# Tuning a minibinder against a bacterial methyltransferase

The target is a class I SAM-dependent methyltransferase from Phyllobacteriaceae: MSQRSFETRSGDVKSRNYDAVASFYELLANAYSFGLIRRAKMIEFKYLKPGQRVLYLGVGSGEEAVAAARKGLEVTALDLSSAMIERLRARLARKGLSAELIVGDALLHQPREAYDAVCGNYFFNVFGPADMPLVLRHAIGLVKPGGRLMVADMAPPPGGLRGLLTWSYLKFGLSFFWLLRLASQHPIYDFRLYGEREGLTTEAVRDFGLRKLGMPLYRTVVMRRPETA

The starting design is a 79-residue minibinder: SDDDDDNIKDIVEFLKFIIRRFDPGNDELIRIVESYGNGESLRSVLSQAISYYKKNPDNPVAAFVAFYFFMLYLTDDDD

Predicted structure:
């Protein structure tokens, strides 16, 4: 039995099992966060209009890419995992939707035309402090002048005891899903500050969580690339 | 909106899983959770969950369901 033949059969069974497990853990992640993980991603649609070109970096399960395609956006979705991209392709096909799907490294992505928006939802946090700014700078370069970079991610913890509690909640969630092989350990970044350091202006900061207690859990930052000649 | 509907579906599926796993046969809790999926307001569903818990204070699944809707209410507050 050739390795190619065995891997194909194993790949088919593995893909079906992976899809079922991934769907269940997507449900668990959304339930763990009281739906806030999804809300932080979906608020980005308030800043998008039908016909715009949007890039999703590290698209994962792809629910926002499916929603974007349904809303008439010109979608490009990029992920390193061929299994994730094939799952997204199947989801789009079942719904009669289409998108440009790319298996590849975000740092190597060089589109012929820049995007009206680039979204990195729970994506940039997979990079450590030395690498994350480089990946962020590259993503900004993919945005048209006057376009948007949008980042949904864990909110920077507030100070004091509230910060300890929110940090512990977020890190516990990451640790739990890390043990299940569904997520890697992630730093928590203030993407507003990093984006402003790169010359972007902040259009909006949308917090999700225990806002009345000063304990945001997830945050969406919407930033504009300056208009240049 | 479609994203709100997807969250509601996930929440309903999760809570029904918890009820069926840890308090099987509790049709009243299932009905309360399904009312959220059928479009009943979060405030109304929370009130029903709290009322059920008050009538069944020793039921840990009832307590969890009421707590979950309470946290959902606290995190769902709009400006």
């Amino acid at each position: 039995m050739s390795q190619r033949s065995f891997e194909t059969r194993s790949g088919d069974v593995k893909s079906r099992n992976y899809d079922a497990v991934a769907s269940f853990y997507e449900l668990l992640a959304n339930a763990y966060s009281f739906g806030l993980i999804r809300r932080a991603k979906m608020i980005e649609f308030k800043y998008l209009k039908p016909g715009q070109r949007v890039l999703y970096l590290g698209v994962g399960s792809g629910e926002e890419a499916v929603a974007a395609a349904r809303k008439g956006l010109e979608v490009t979705a990029l992920d390193l995992s061929s299994a994730m991209i094939e799952r997204l392709r199947a989801r789009l096909a079942r719904k009669g939707l289409s998108a440009e799907l790319i298996v590849g490294d975000a740092l190597l992505h060089q589109p012929r035309e820049a995007y009206d928006a680039v979204c990195g939802n729970y994506f940039f946090n997979v990079f450590g402090p030395a690498d994350m700014p480089l990946v962020l700078r590259h993503a900004i370069g993919l945005v048209k002048p006057g376009g948007r970079l949008m980042v949904a991610d864990m909110a920077p913890p507030p100070g004091g005891l509230r910060g300890l509690l929110t940090w512990s909640y977020l890190k516990f969630g990451l640790s739990f899903f890390w043990l299940l092989r569904l997520a890697s350990q992630h730093p928590i970044y203030d993407f507003r500050l990093y984006g402003e350091r790169e010359g972007l202006t902040t259009e909006a900061v949308r917090d999700f969580g225990l806002r009345k207690l000063g304990m945001p859990l997830y945050r969406t930052v919407v930033m504009r690339r300056p208009e240049t000649a | 909106s479609d994203d709100d509907d997807d969250n509601i579906k996930d929440i309903v599926e999760f809570l029904k899983f918890i009820i069926r796993r840890f308090d099987p046969g509790n049709d009243e809790l299932i009905r309360i959770v399904e009312s959220y999926g059928n479009g009943e307001s979060l405030r109304s569903v929370l009130s029903q969950a709290i009322s059920y818990y008050k009538k069944n204070p020793d039921n840990p699944v009832a307590a969890f369901v009421a707590f979950y809707f309470f946290m959902l209410y606290l995190t769902d507050d709009d400006d």

The site combines a largely helical stretch of the target, from Leu27 to Met42, with a segment from Gly209 to Leu213. Both mix hydrophobic and positively charged side chains. The binder meets them with helix 1, helix 4 and an acidic tail.

All structures and binding outcomes here come from computation, not experiment. Each variant is compared with its parent, the best design so far.

## Variant 1: Asp6Lys, Tyr73Trp, Asp76Gln

Binder Asp6 packs against target Arg38 and shares a backbone hydrogen bond with it. Tyr73 has no stable contact, and Asp76 forms a salt bridge with target Arg39.

Predicted affinity rises, and this becomes the parent. Lys6 keeps the old contacts, Trp73 lies against target Lys212, and Gln76 gives up the salt bridge. The larger ring may add useful packing, but no single mutation can take the credit.

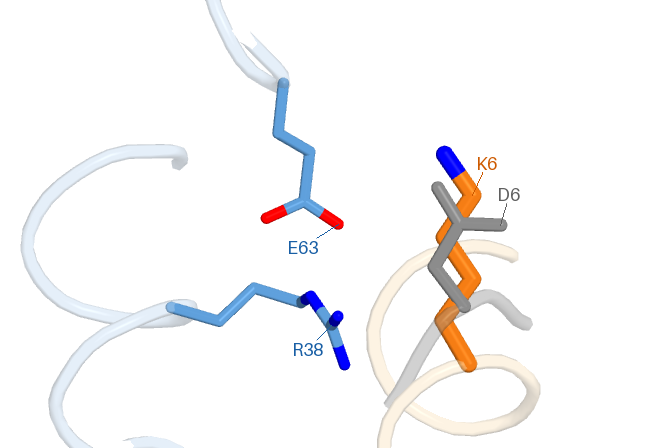
Asp6Lys near target Arg38 and Glu63, with the old side chain gray, the new one orange and target residues blue. These views use one predicted model apiece and draw its polar contacts as dashes; the description keeps to bonds found in a majority of the models.

## Variant 2: Tyr68Ala, Thr75Trp

Binder Tyr68 hydrogen-bonds to the backbone of target Ala31 and packs against Ala31 and Phe34. Thr75 touches target Phe34 and Leu36.

Predicted affinity falls sharply, so the parent stays. No reliable bound arrangement emerges. Losing the tyrosine, crowding position 75, or both could be responsible.

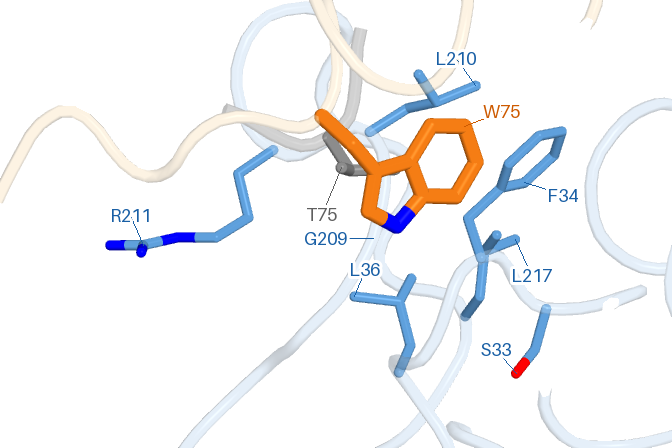
Thr75Trp among target residues including Phe34, Leu36 and Leu210.

## Variant 3: Asp78Pro

Asp78, in the binder's tail, has no lasting contact in this parent.

Predicted binding is essentially unchanged, and the mutation is left behind. Pro78 rests against target Arg211, a contact that apparently adds little.

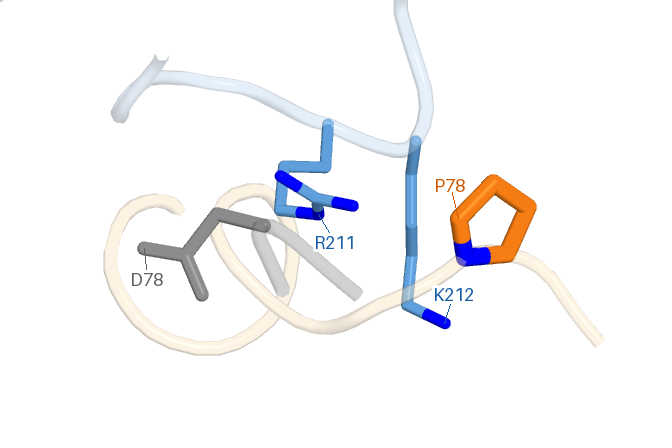
Asp78Pro near target Arg211 and Lys212, with the old binder laid onto the new pose.

## Variant 4: Tyr68Val

This time binder Tyr68, the partner of target Ala31 and Phe34, changes alone.

The predicted effect is strongly negative, and the parent stands. Again the model cannot place the binder confidently. Valine is hydrophobic, but it lacks the ring's reach and the hydroxyl, which probably anchor helix 4 together.

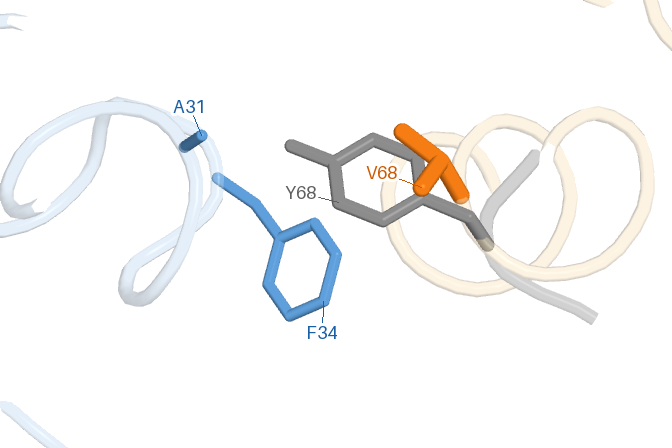
Tyr68Val beside target Ala31 and Phe34.

## Variant 5: Asp4Glu

Binder Asp4 only grazes target Arg39.

Predicted affinity holds steady, so Asp4 stays. Glutamate brushes the same arginine, while binder Thr75 loses contact with target Phe34. A longer acid seems to offer nothing extra.

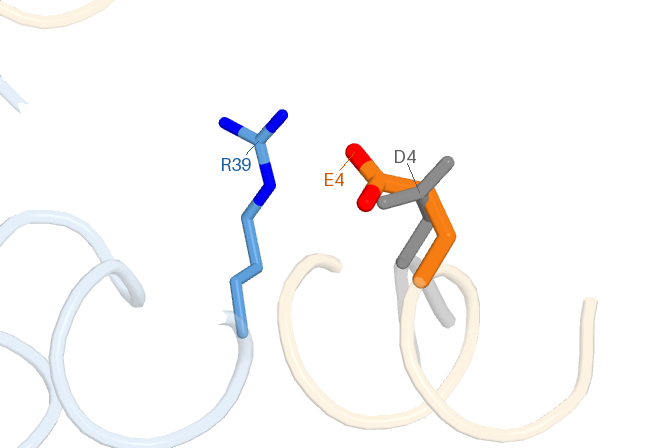
Asp4Glu near target Arg39.

## Variant 6: Lys6Ala, Glu13Ile

Binder Lys6 packs and makes a backbone hydrogen bond with target Arg38, while Glu13 lies against target Leu27.

Predicted binding is improved, making this the new parent. Both replacements keep the same partners, so the contacts alone do not explain the gain. Isoleucine plausibly suits a leucine neighbor better, and alanine favors a helix while removing a positive charge near Arg38.

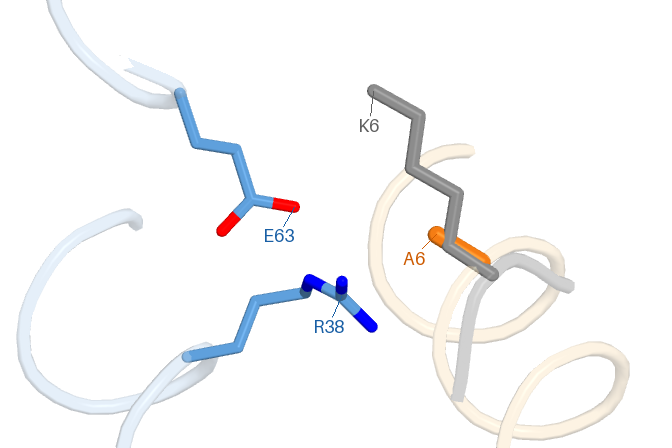
Lys6Ala near target Arg38 and Glu63.

## Variant 7: Asp4Glu

The same mutation returns in the new parent, where binder Asp4 has no consistent contact.

The predicted effect is neutral, and the parent is kept. Glu4 finds no steady partner either, suggesting a peripheral position.

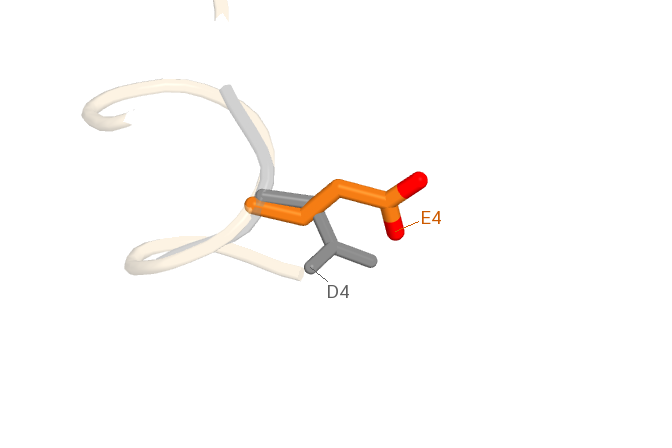
Asp4Glu, with no target residue close enough to be drawn.

## Variant 8: Leu74Ile, Thr75Phe

Binder Leu74 packs against target Leu210, Lys212 and Leu213, with backbone-to-backbone hydrogen bonds to Arg211 and Lys212. Thr75 touches target Phe34, Leu36 and Gly209.

Predicted affinity decreases, and neither mutation is kept. Phe75 reaches further, to target Leu210, Leu217 and Arg39, but Ile74 only skims Leu210. Binder Met71, Trp73 and Asp77 also lose contacts. The bulky ring or the branched isoleucine may unseat the end of helix 4.

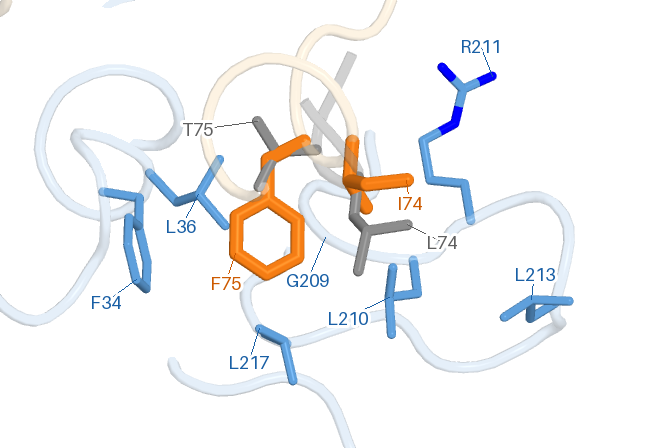
Thr75Phe and Leu74Ile among target residues including Phe34, Leu36, Leu210 and Leu213.

## Variant 9: Leu74Tyr, Asp78Glu

Binder Leu74 sits against the target's Leu210–Leu213 segment, and in this parent Asp78 forms a salt bridge with target Lys212.

Predicted binding stays about level, and the parent remains. Tyr74 still packs against Leu210 and Leu213 but loses the backbone bonds, and Glu78 has no regular partner. Those polar links appear dispensable here, perhaps offset by a hydrogen bond gained between binder Asp10 and target Asn30.

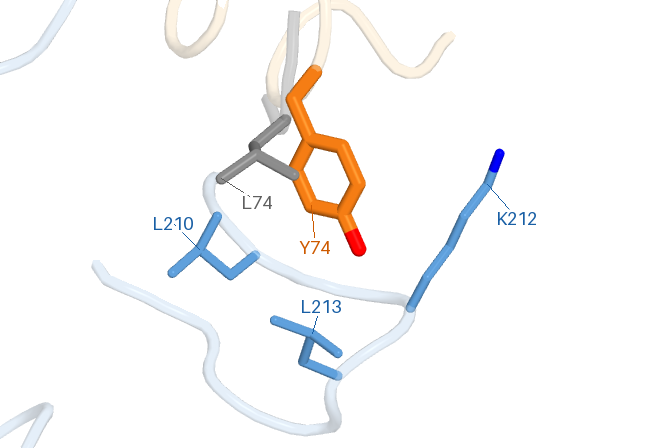
Leu74Tyr beside target Leu210, Lys212 and Leu213.

## Variant 10: Asp77Pro

Binder Asp77 packs against target Arg211 and forms a salt bridge with it.

There is no real change in predicted affinity, so Asp77 stays. Pro77 instead makes a backbone hydrogen bond with target Lys212. The tail seems able to trade one contact for another at little cost.

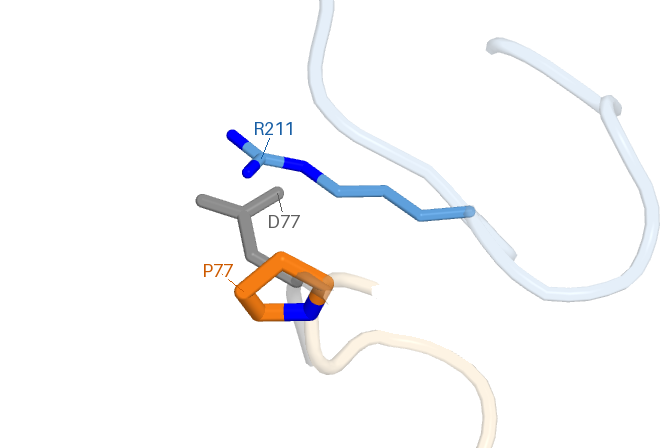
Asp77Pro beside target Arg211.

## Variant 11: Asp3Val

Binder Asp3, early in helix 1, lies against target Met42.

The mutation is expected to help, and it joins the parent. Val3 packs against target Arg38 and Arg39 as well as Met42, though binder Asn7 stops packing against Arg38. Methionine and the arginines' hydrocarbon stems probably form a greasy patch that suits valine better than a carboxylate.

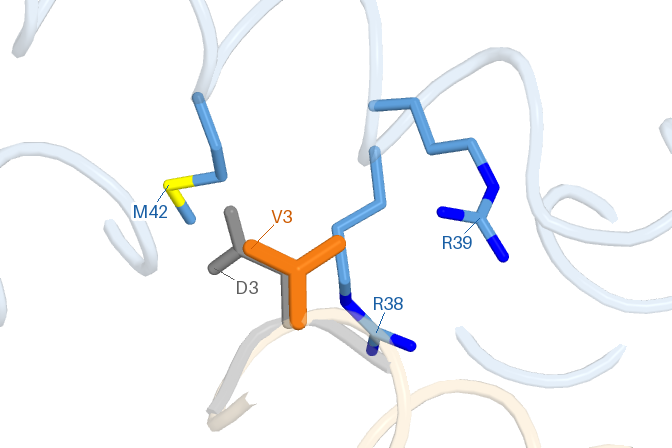
Asp3Val beside target Arg38, Arg39 and Met42.

## Variant 12: Asp10Leu

Binder Asp10 touches target Leu27, hydrogen-bonds to Asn30 and forms a salt bridge with Arg38.

Predicted binding is reduced, and the aspartate stays. Leu10 packs against target Leu27, Asn30 and Ala31 but can make neither polar interaction. The added packing apparently does not repay that loss.

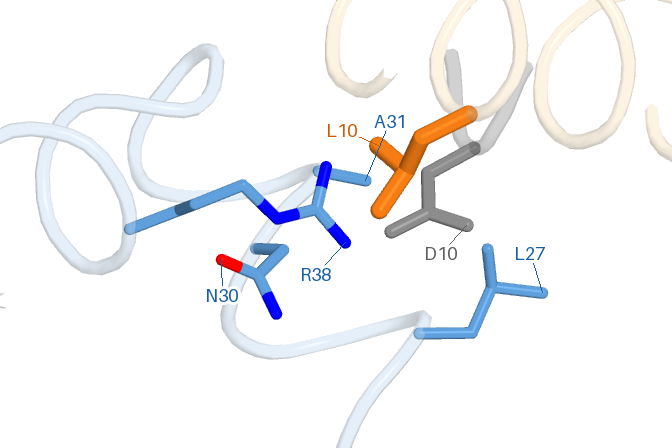
Asp10Leu among target Leu27, Asn30, Ala31 and Arg38.

## Variant 13: Met71Pro

Binder Met71, in helix 4, spans target Phe34 and Leu210.

This mutation is expected to hurt and is discarded. Pro71 keeps Phe34 but no longer reaches Leu210. Proline also lacks the backbone NH that a helix uses, so distortion may add to the cost.

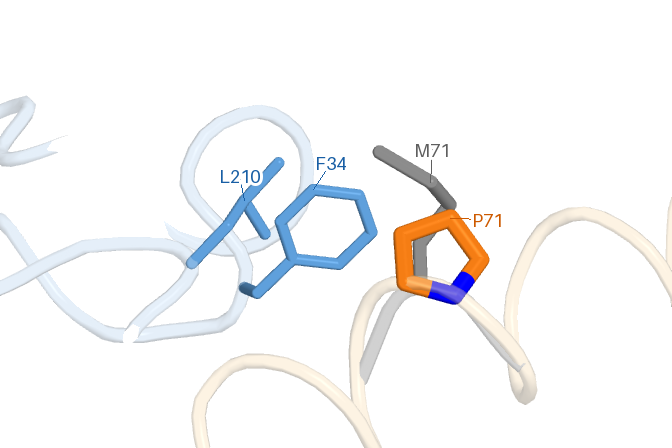
Met71Pro with target Phe34 and Leu210.

## Variant 14: Tyr68Leu, Leu74Gln

Binder Tyr68 engages target Ala31 and Phe34, while Leu74 packs and hydrogen-bonds along the target's Leu210–Leu213 segment.

Predicted affinity drops steeply, and the parent is retained. Gln74 preserves the leucine's contacts, whereas Leu68 has no stable hold on the target. Together with variant 4, this points to the missing tyrosine as the likelier cause.

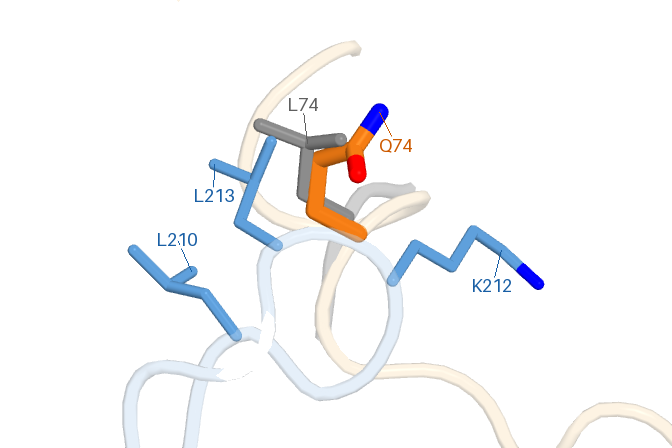
Leu74Gln beside target Leu210, Lys212 and Leu213.

## Variant 15: Leu72Lys, Leu74Phe

Binder Leu72 packs against target Phe34, and Leu74 against target Leu210, Lys212 and Leu213.

The predicted effect is negative, so both leucines stay. Lys72 still touches Phe34 and adds a hydrogen bond to its backbone, but Phe74 makes only glancing contact with target Gly209 and Leu210. Lost packing or added positive charge could be responsible. Ring size alone is a poor explanation, since variant 9 tolerates tyrosine.

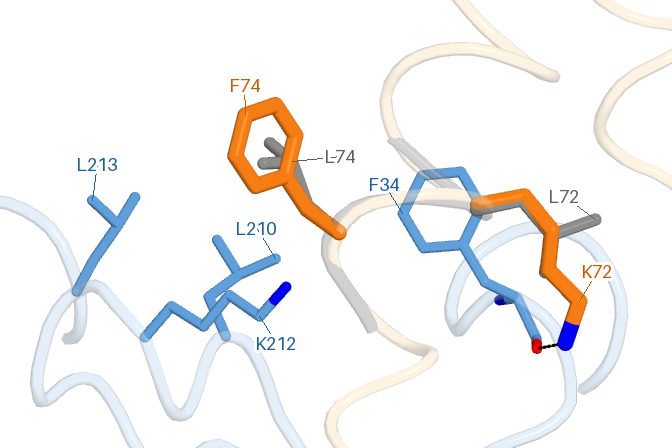
Leu74Phe and Leu72Lys near target Phe34, Leu210, Lys212 and Leu213.

## Variant 16: Asn7Arg, Asp78Leu

Binder Asn7 sits against target Gly35 and hydrogen-bonds to its backbone and to Arg38. Asp78 pairs with target Lys212.

Predicted affinity decreases greatly, and the variant is dropped. Arg7 bonds to the backbone of target Phe34 instead and brings its charge close to Arg39, while Leu78 packs against Lys212. Binder Leu72, Gln76 and Asp77 lose contacts too. Other changes at position 78 are tolerated, so Arg7 is the main suspect.

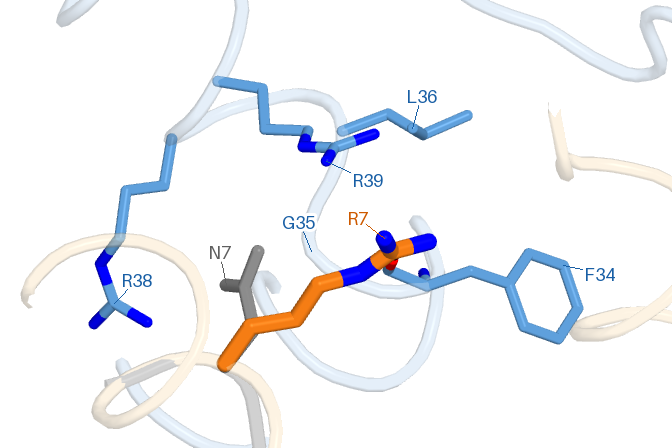
Asn7Arg among target Phe34, Gly35, Leu36, Arg38 and Arg39.

## The final design

The best design overall is variant 11: SDVDDANIKDIVIFLKFIIRRFDPGNDELIRIVESYGNGESLRSVLSQAISYYKKNPDNPVAAFVAFYFFMLWLTQDDD

Relative to the start, it carries Asp3Val, Asp6Ala, Glu13Ile, Tyr73Trp and Asp76Gln. Its predicted binding is greatly improved, and its interface is modelled with confidence.

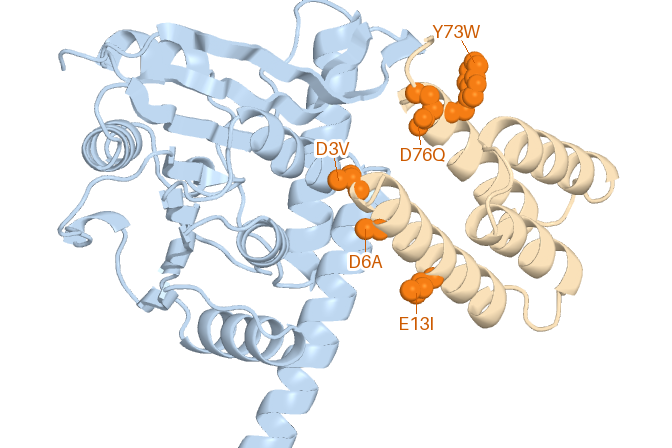
The final complex, with the target pale blue, the binder pale orange and side chains that differ from the start as orange spheres.

## What this target wants

On helix 4, the predictions favor tyrosine at binder position 68, against target Ala31 and Phe34, and a long hydrophobic side chain at 71 that reaches target Leu210. The best design also keeps Leu72, Trp73, Leu74 and a small Thr75, though these are tested only in combinations.

On helix 1, they favor a small hydrophobic residue at 3, facing target Met42, and hydrogen-bonding partners for target Arg38: aspartate at 10 and probably asparagine at 7. Ala6 and Ile13 are favored as a pair. Binder positions 4, 77 and 78 look forgiving.

The changes to avoid, by these predictions, are an aliphatic residue at 68, proline at 71 and leucine in place of Asp10. Large rings at 75 and positive charge at 7 are suspect too, although neither is tested alone.